# Substitutions in a minibinder against an AHSA1-like domain protein from *Alicyclobacillus hesperidum*

The target is the Activator of Hsp90 ATPase homologue 1/2-like C-terminal domain-containing protein from *Alicyclobacillus hesperidum*.

Target sequence: MGQFADIQKEVVIDAPIYSVWPFLATSEGLAKWFMPNTFEPVVGHAFVLHAGPYGDSPCKVTAVDPPYRVAFDWDEHWHLELALRPVNDAKTQLTLIHSGWMEEGVSPLGQPYSKVREVMDMGWERKLHESLPVLIREQA

Starting minibinder sequence: VAFAKKKKKKMKKFFKEQKKEYKYYKKLYKKYKKKKNKSKKTKKLIKKLYKKVKSTLAIILLALFWILTGDDDFDFDDDFFDDD

Predicted complex (target, then binder):
């Protein structure tokens, strides 16, 4: 099965791990920076991401290990993992891995996955390095 | 801060290129759709152009949704939204 490389992002957030965790592991937290959703932090929970012009995307939670890791399947092929590691008492490293980038076929809206991946990579970069850190700082 | 400048330039270039493709295929689609005597070859081309218009528009809409989050400094120049 041919796949493009995973999207992998790492960012250090100037906040303690328990300040970051709710933004990854609650529906309200995810909705602030990721997208509107019906997520619950329970392994096996089926939920929906409301992806705007992409429509509703079916998902299923595959891992919840507070305050370190949450992961879910997303659509037919994608998997998203969000992991936290304390750098120290005041800083947290977030690692994001978005996998399942099929080389062949098209997205649910009929676009090549290569083009969708390009868009998603740019958006992940902005969300992790700009949007999320700002939101966390504003709640401190 | 350096992230904002460098990444904004890359994002603006991407949107400009996708908008250019969208305008190109939309113009061609309209041109051939208005022809009165359409051969089978022309009808097939119209279907291909329609798919291209839809695909380029869908990528632009996805990028706007996914990348844009209310950043006041992320300003699209001039005519990005013209013609729609």
């Amino acid at each position: 099965m041919g796949q493009f490389a995973d999207i992998q992002k790492e960012v250090v957030i100037d906040a303690p791990i328990y300040s970051v965790w709710p933004f990854l592991a609650t529906s309200e937290g995810l909705a602030k920076w990721f997208m509107p959703n019906t997520f619950e932090p329970v392994v096996g929970h089926a939920f929906v991401l409301h992806a705007g012009p992409y429509g509703d995307s079916p998902c299923k939670v595959t891992a919840v290990d507070p305050p370190y890791r949450v992961a879910f399947d997303w659509d037919e092929h994608w998997h998203l993992e969000l992991a936290l590691r304390p750098v120290n008492d005041a800083k947290t490293q977030l690692t994001l891995i978005h996998s399942g980038w099929m080389e062949e076929g098209v997205s649910p809206l009929g676009q090549p996955y290569s083009k969708v991946r390009e868009v998603m990579d740019m958006g992940w970069e902005r969300k992790l390095h700009e949007s999320l850190p700002v939101l966390i700082r504003e709640q401190a | 801060v350096a992230f904002a400048k460098k990444k904004k330039k890359k994002m603006k270039k991407f949107f400009k290129e996708q908008k250019k493709e969208y305008k190109y295929y939309k113009k061609l689609y309209k041109k051939y759709k208005k022809k009165k005597n359409k051969s089978k070859k022309t009808k097939k081309l119209i279907k291909k152009l329609y798919k291209k218009v839809k695909s380029t528009l869908a990528i632009i809409l996805l990028a706007l949704f996914w990348i844009l989050t209310g950043d006041d400094d992320f300003d699209f120049d001039d005519d990005f939204f013209d013609d729609d």

No binding has been measured for anything described here; the structures and the effects on binding are all computed predictions.

## Leucine 62 to isoleucine, phenylalanine 65 to leucine

Both residues sit in the binder's second helix. In the starting design, Leu62 packs against the target's Tyr54, Val116 and Val119, while Phe65 lies on the target's Ala51 and Gly52. The pair of substitutions is predicted to make no real difference to binding. Ile62 shifts to the target's Pro53, Tyr54 and Leu109, and Leu65 keeps only slight contact with Ala51 and Pro53. The binder's Gln18 and Glu21 now reach the target's Lys115, which may offset the lost aromatic surface. The starting design remains the best so far.

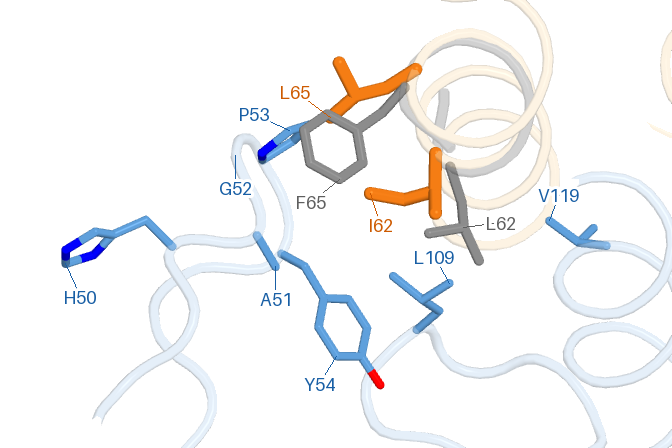
Close-up of leucine 62 to isoleucine and phenylalanine 65 to leucine, old side chains gray and new ones orange, with target residues including Ala51, Pro53, Tyr54 and Leu109 in blue. These views use one predicted model apiece and draw its polar contacts as dashes; the text follows the consensus of the predictions, so the two can differ.

## Lysine 54 to arginine, leucine 62 to valine, isoleucine 67 to histidine

All three positions are in the second helix. Lys54 has no steady contact with the target. Leu62 packs on the target's Tyr54, Val116 and Val119; Ile67 packs on its Val119, Met122 and Gly123, and Ile67's backbone hydrogen-bonds to Arg126. Evaluated computationally, this triple substitution is predicted to hurt binding badly. The model finds no reliable placement for the changed residues, so there are no new contacts to interpret. Valine is smaller than leucine and histidine is more polar than isoleucine, so a weaker greasy contact is a plausible cause, but the three changes cannot be separated. None is kept.

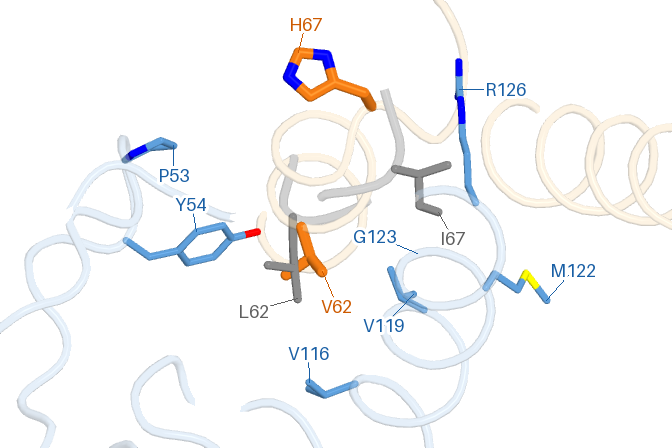
Close-up of leucine 62 to valine and isoleucine 67 to histidine, with target residues including Tyr54, Val116, Val119 and Met122.

## Phenylalanine 65 to alanine, tryptophan 66 to phenylalanine

Phe65 covers the target's Ala51 and Gly52. Its neighbor Trp66 is more deeply engaged: it packs on the target's Phe34, Met35, Val119, Met120, Gly123, Trp124 and Lys127, its side chain hydrogen-bonds to the backbone of Met120, and its own backbone hydrogen-bonds to Lys127. The double variant looks like a worse binder than the best design so far, by prediction. Ala65 has no steady contact, whereas Phe66 keeps most of the packing and the backbone bond, losing Val119 and the side-chain hydrogen bond. Alanine's small side chain leaves little to pack with at position 65, a likely cause, though the pair does not show which position matters more. The starting design still stands.

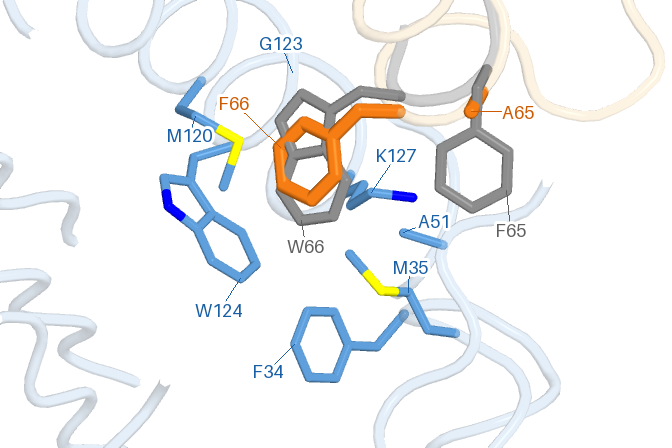
Close-up of tryptophan 66 to phenylalanine and phenylalanine 65 to alanine, with target residues including Phe34, Met35, Ala51 and Met120.

## Lysine 5 to glutamate, phenylalanine 65 to tyrosine, tryptophan 66 to phenylalanine

Lys5, in the first helix, has no steady target contact. Phe65 and Trp66 start from the contacts just described. Against the target, this variant is predicted to perform on par with the best design so far. Glu5 remains uninvolved. Tyr65 packs on the target's Met35, Ala51, Gly52 and Pro53, and its side chain hydrogen-bonds to the backbone of His50. Phe66 again gives up Val119 and the side-chain hydrogen bond. The broader contact from Tyr65 may compensate for that loss. Nothing is carried forward.

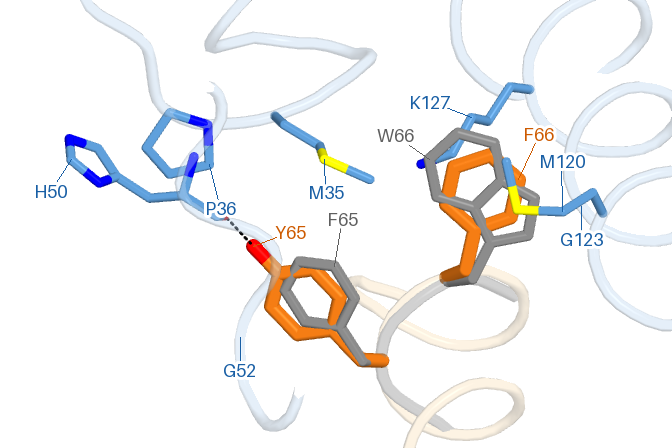
Close-up of tryptophan 66 to phenylalanine and phenylalanine 65 to tyrosine, with target residues including Met35, His50, Gly52 and Lys127.

## Lysine 7 to arginine

Lys7, in the first helix, packs on the target's Glu125 and forms a salt bridge with it. In the arginine variant, the interaction with the target is predicted to be preserved. Arg7 packs on the target's Glu125, Arg126 and Glu130, and its salt bridge moves to Glu130. Both side chains are positively charged and both find an acidic partner, which probably explains the similar result. The starting design is retained.

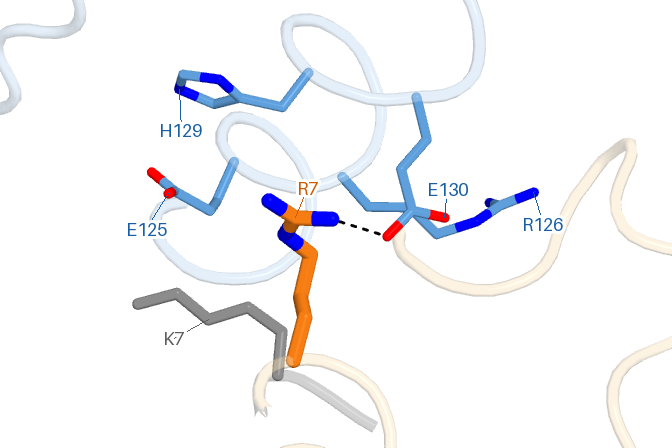
Close-up of lysine 7 to arginine, with the target's Glu125, Arg126, His129 and Glu130.

## Aspartate 71 to leucine

Asp71 lies in the loop after the second helix, where it packs on the target's Arg126 and forms a salt bridge with it. For the leucine variant, the predicted strength of binding persists. Leu71 still packs on Arg126 but cannot form the salt bridge, while the backbone of the binder's Thr69 gains a hydrogen bond to the same arginine. Packing against the long Arg126 side chain may be enough here. The substitution is not adopted.

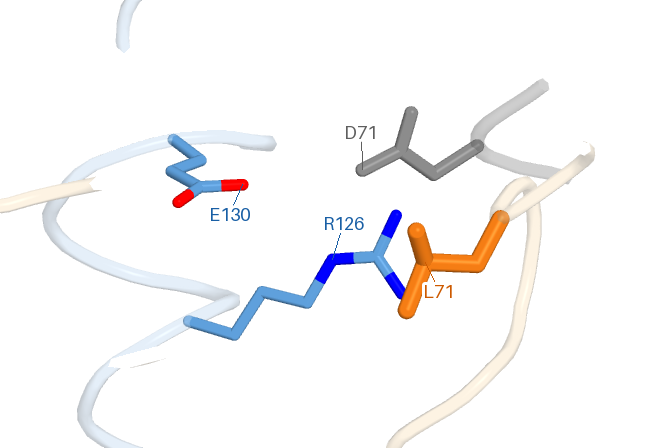
Close-up of aspartate 71 to leucine, with the target's Arg126 and Glu130.

## Serine 55 to glycine, phenylalanine 65 to tryptophan

Ser55, near the start of the second helix, only grazes the target's Gln111. Phe65 packs on Ala51 and Gly52. This pair of substitutions is predicted to improve binding, and both become part of the best design so far. Gly55 touches Gln111 as lightly as serine did. Trp65 packs on the target's Met35, Ala51, Pro53 and Tyr54, and the binder's Leu62 picks up contact with Leu109. The larger aromatic surface of Trp65 is the likelier source of the predicted gain, but glycine's share is not isolated.

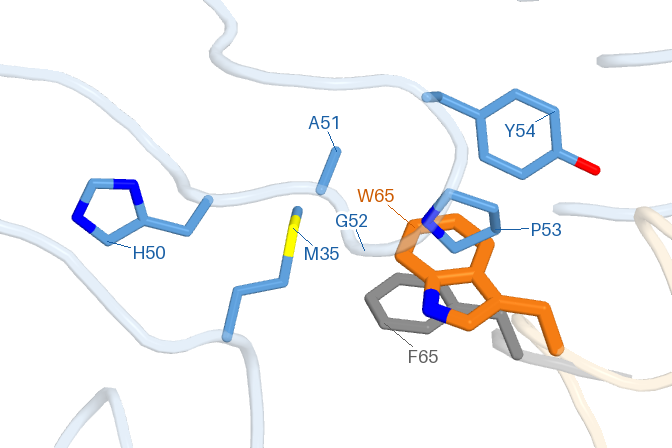
Close-up of phenylalanine 65 to tryptophan, with target residues including Met35, Ala51, Pro53 and Tyr54.

## Leucine 62 to phenylalanine

In the updated design, Leu62 packs on the target's Tyr54, Leu109, Val116 and Val119, and its backbone hydrogen-bonds to Tyr54. Evaluated on its own, the substitution is predicted to help binding, and it is carried forward. Phe62 keeps Tyr54, Leu109 and Val119, adds Met120, and gives up Val116 and the backbone hydrogen bond. The binder's Gln18 and Glu21 engage Lys115, although a few contacts made by Phe3, Met11 and Ala58 disappear. A larger, aromatic side chain probably suits this greasy patch better.

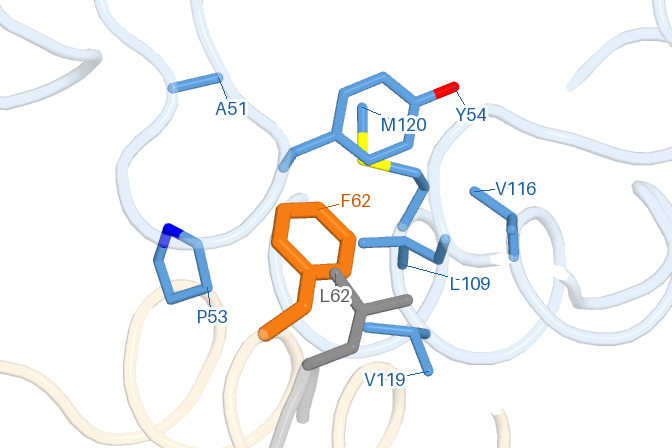
Close-up of leucine 62 to phenylalanine, with target residues including Tyr54, Leu109, Val119 and Met120.

## Lysine 7 to glycine, tryptophan 65 to isoleucine

Lys7 pairs with the target's Glu125, and Trp65 packs on its Met35, Ala51, Gly52 and Pro53. The double variant looks like a far worse binder than the best design so far, by prediction. Gly7 has no steady contact, and Ile65 keeps only Pro53. The binder's Asp71 regains a salt bridge with Arg126, but Glu21 loses its own with Lys115. The variant gives up both a charge and a broad aromatic surface, either of which could be responsible. Lys7 and Trp65 stay.

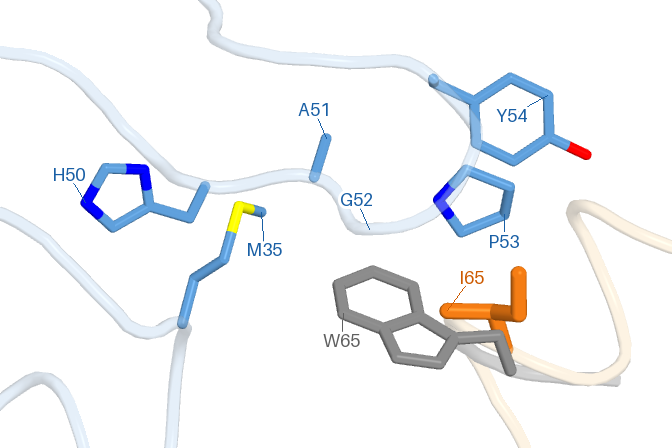
Close-up of tryptophan 65 to isoleucine, with target residues including Met35, Ala51, Gly52 and Pro53.

## Leucine 61 to alanine

Leu61, in the second helix, packs on the target's Pro53. Against the target, the alanine variant is predicted to perform on par with the best design so far. Ala61 still meets Pro53, though the binder's Ile67, Thr69 and Asp71 each lose a contact with Gly123 or Arg126. The retained proline contact suggests that little side-chain bulk is needed here. Leu61 remains in place.

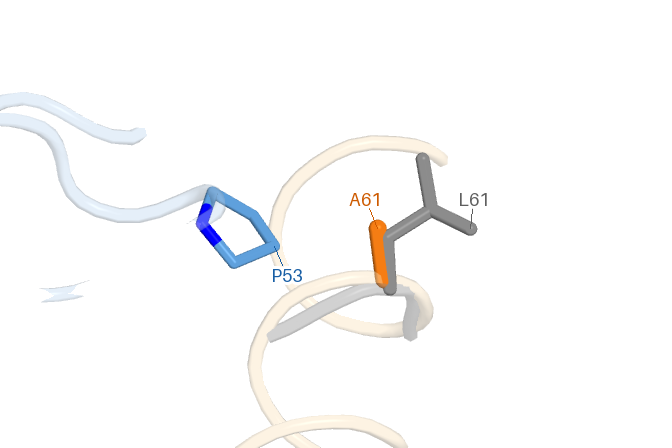
Close-up of leucine 61 to alanine, with the target's Pro53.

## Lysine 7 to arginine, methionine 11 to tyrosine, aspartate 71 to methionine

Lys7 holds its salt bridge with the target's Glu125. Met11, one helical turn further on, lightly touches Met122 and Arg126, and Asp71 packs on Arg126. In this triple variant, the interaction with the target is predicted to be strengthened, and all three substitutions are carried forward. Arg7 packs on Glu125 and pairs with Glu130. Tyr11 packs on Met122 and Arg126, and its side chain hydrogen-bonds to the backbone of Met122. Met71 still packs on Arg126. Tyrosine's added ring and hydroxyl may contribute most, but the three effects are not separated.

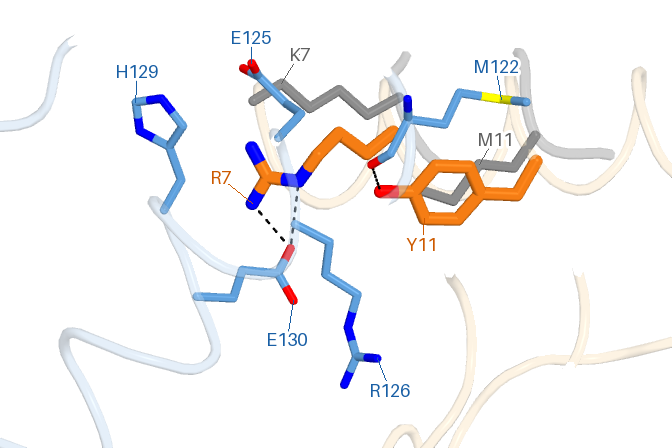
Close-up of lysine 7 to arginine and methionine 11 to tyrosine, with target residues including Met122, Glu125, Arg126 and Glu130.

## Isoleucine 59 to leucine, tryptophan 66 to phenylalanine, leucine 68 to valine

Ile59 packs on the target's Gln111, Lys115, Val116 and Val119, and Leu68 grazes Arg126. Trp66 keeps its broad packing, and its side chain now hydrogen-bonds to the backbones of both Val119 and Met120. For this variant, the predicted strength of binding persists. Leu59 and Val68 reproduce the earlier contacts. Phe66 loses Phe34, Val119 and all its hydrogen bonds, but keeps Met35, Met120, Gly123, Trp124 and Lys127. That remaining aromatic packing may be sufficient. None of the three is adopted.

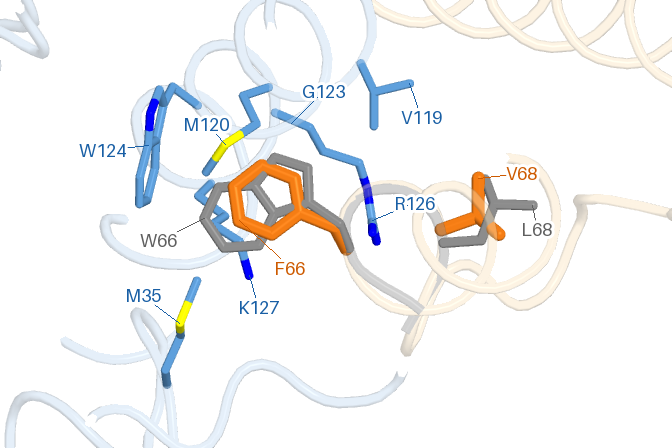
Close-up of tryptophan 66 to phenylalanine and leucine 68 to valine, with target residues including Met35, Met120, Trp124 and Arg126.

## Leucine 61 to alanine, tryptophan 66 to phenylalanine, phenylalanine 76 to valine

Leu61 packs on the target's Pro53, Trp66 has the contacts just given, and Phe76, in the binder's tail, has no steady contact. The combination is predicted to leave binding about the same. Ala61 still touches Pro53, Val76 stays uninvolved, and Phe66 keeps its reduced but aromatic packing. The binder's Tyr11 loses its hydrogen bond to Met122, with no predicted penalty overall. The best design so far is unchanged.

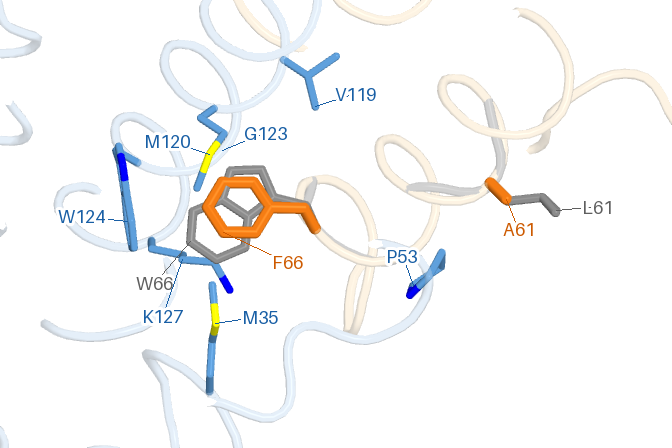
Close-up of tryptophan 66 to phenylalanine and leucine 61 to alanine, with target residues including Met35, Pro53, Met120 and Trp124.

## Phenylalanine 62 to glutamate, tryptophan 66 to isoleucine, glycine 70 to lysine

Phe62 packs on the target's Tyr54, Leu109, Val119 and Met120. Trp66 is the broadly packed residue one turn along, and the backbone of Gly70, in the loop, hydrogen-bonds to Arg126. Evaluated together, these substitutions are predicted to hurt binding badly. The modelled placement of the changed residues is unreliable, so their contacts cannot be read. A negative charge facing a greasy patch is a likely problem, but the other two changes may contribute. All three are dropped.

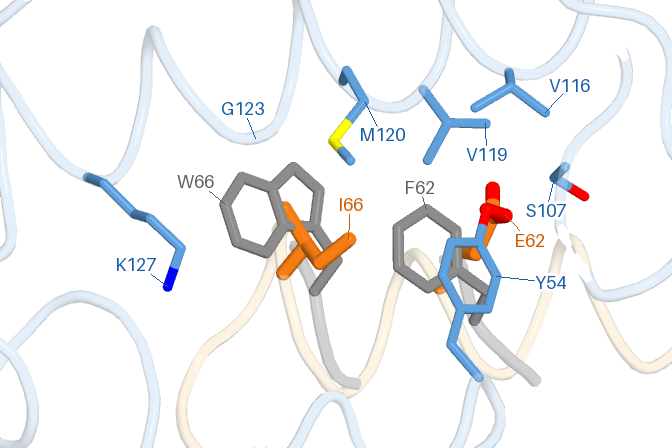
Close-up of tryptophan 66 to isoleucine and phenylalanine 62 to glutamate, with target residues including Tyr54, Val119, Met120 and Lys127.

## Alanine 63 to phenylalanine

Ala63, in the second helix, packs on the target's Val119. The phenylalanine variant looks like a worse binder than the best design so far, by prediction. Phe63 still packs on Val119 and adds Met122, so the contacts do not explain the decline. Phenylalanine is much larger than alanine, and crowding is one possible reason. Ala63 stays.

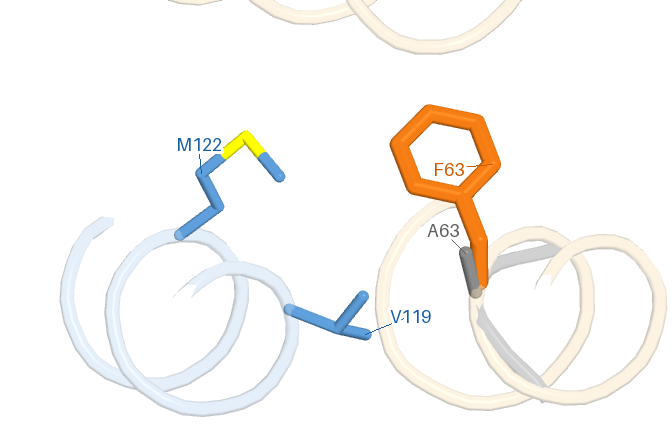
Close-up of alanine 63 to phenylalanine, with the target's Val119 and Met122.

## Tryptophan 66 to phenylalanine, alone

Here the substitution is made without companions. Trp66 begins with its full packing and its hydrogen bonds to Val119, Met120 and Lys127. Against the target, the variant is predicted to perform on par with the best design so far. Phe66 packs on Met35, Met120, Gly123, Trp124 and Lys127, without the hydrogen bonds. The shared aromatic character probably accounts for the tolerance. Trp66 is kept.

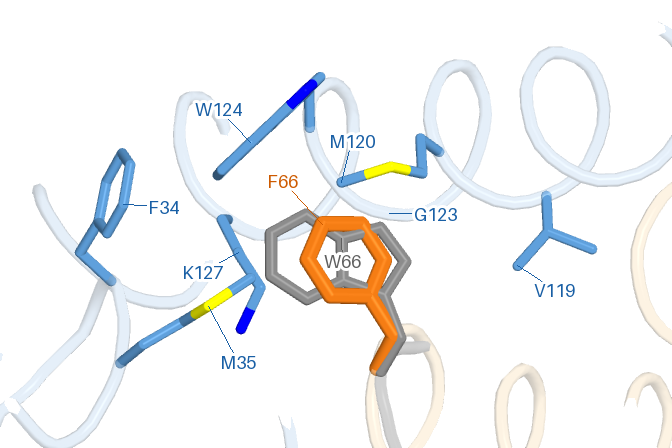
Close-up of tryptophan 66 to phenylalanine, with target residues including Phe34, Met35, Met120 and Trp124.

## The final design

The overall best is the design carrying Arg7, Tyr11, Gly55, Phe62, Trp65 and Met71. It is predicted to bind far better than the starting design, and its interface is modelled with confidence.

Final sequence: VAFAKKRKKKYKKFFKEQKKEYKYYKKLYKKYKKKKNKSKKTKKLIKKLYKKVKGTLAIILFALWWILTGMDDFDFDDDFFDDD

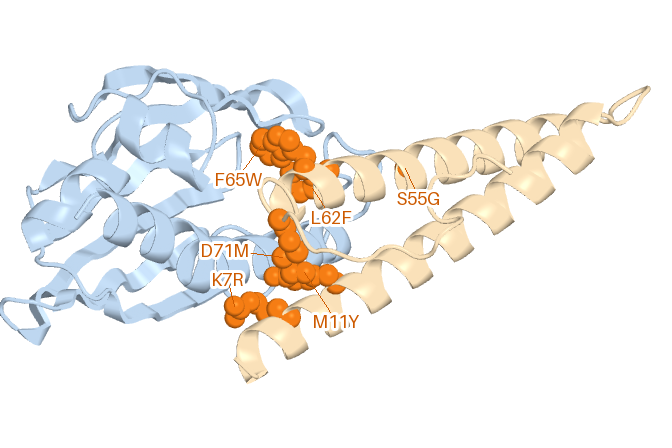
The whole final complex, target pale blue and binder pale orange, with the side chains that differ from the start shown as orange spheres.

## What this target wants from a binder

The predictions favor a second helix that presents a greasy, largely aromatic face. Position 62 gives the clearest lesson: phenylalanine is favored over leucine against the target's Tyr54, Leu109, Val119 and Met120. Valine and glutamate there appear only in variants predicted to fare far worse, alongside other changes.

Position 65 also seems to want a broad aromatic side chain over Met35, Ala51 and Pro53. Tryptophan arrives with a predicted improvement, though together with Gly55, while alanine and isoleucine appear in weaker combinations. Leucine held level in the starting design, also in company, so this preference is less certain. At position 66, tryptophan or phenylalanine is predicted to serve about equally well, so the side-chain hydrogen bonds look dispensable; isoleucine is a risk, though tested only in company.

Small is favored at position 63, where phenylalanine alone is unfavorable. Position 61 tolerates alanine, and position 59 appears to accept either leucine or isoleucine. Ile67 is worth keeping, since histidine there occurs only in a far weaker combination.

On the first helix, a positive charge at position 7 suits the target's Glu125 and Glu130, with lysine and arginine similar when compared directly. Tyrosine at position 11 is promising beside Met122 and Arg126, but its benefit is not isolated. At position 71, packing on Arg126 seems to matter more than a salt bridge. What the predictions advise against is negative charge in the greasy patch, bulk at position 63 and, more tentatively, cutting position 65 down to a small side chain.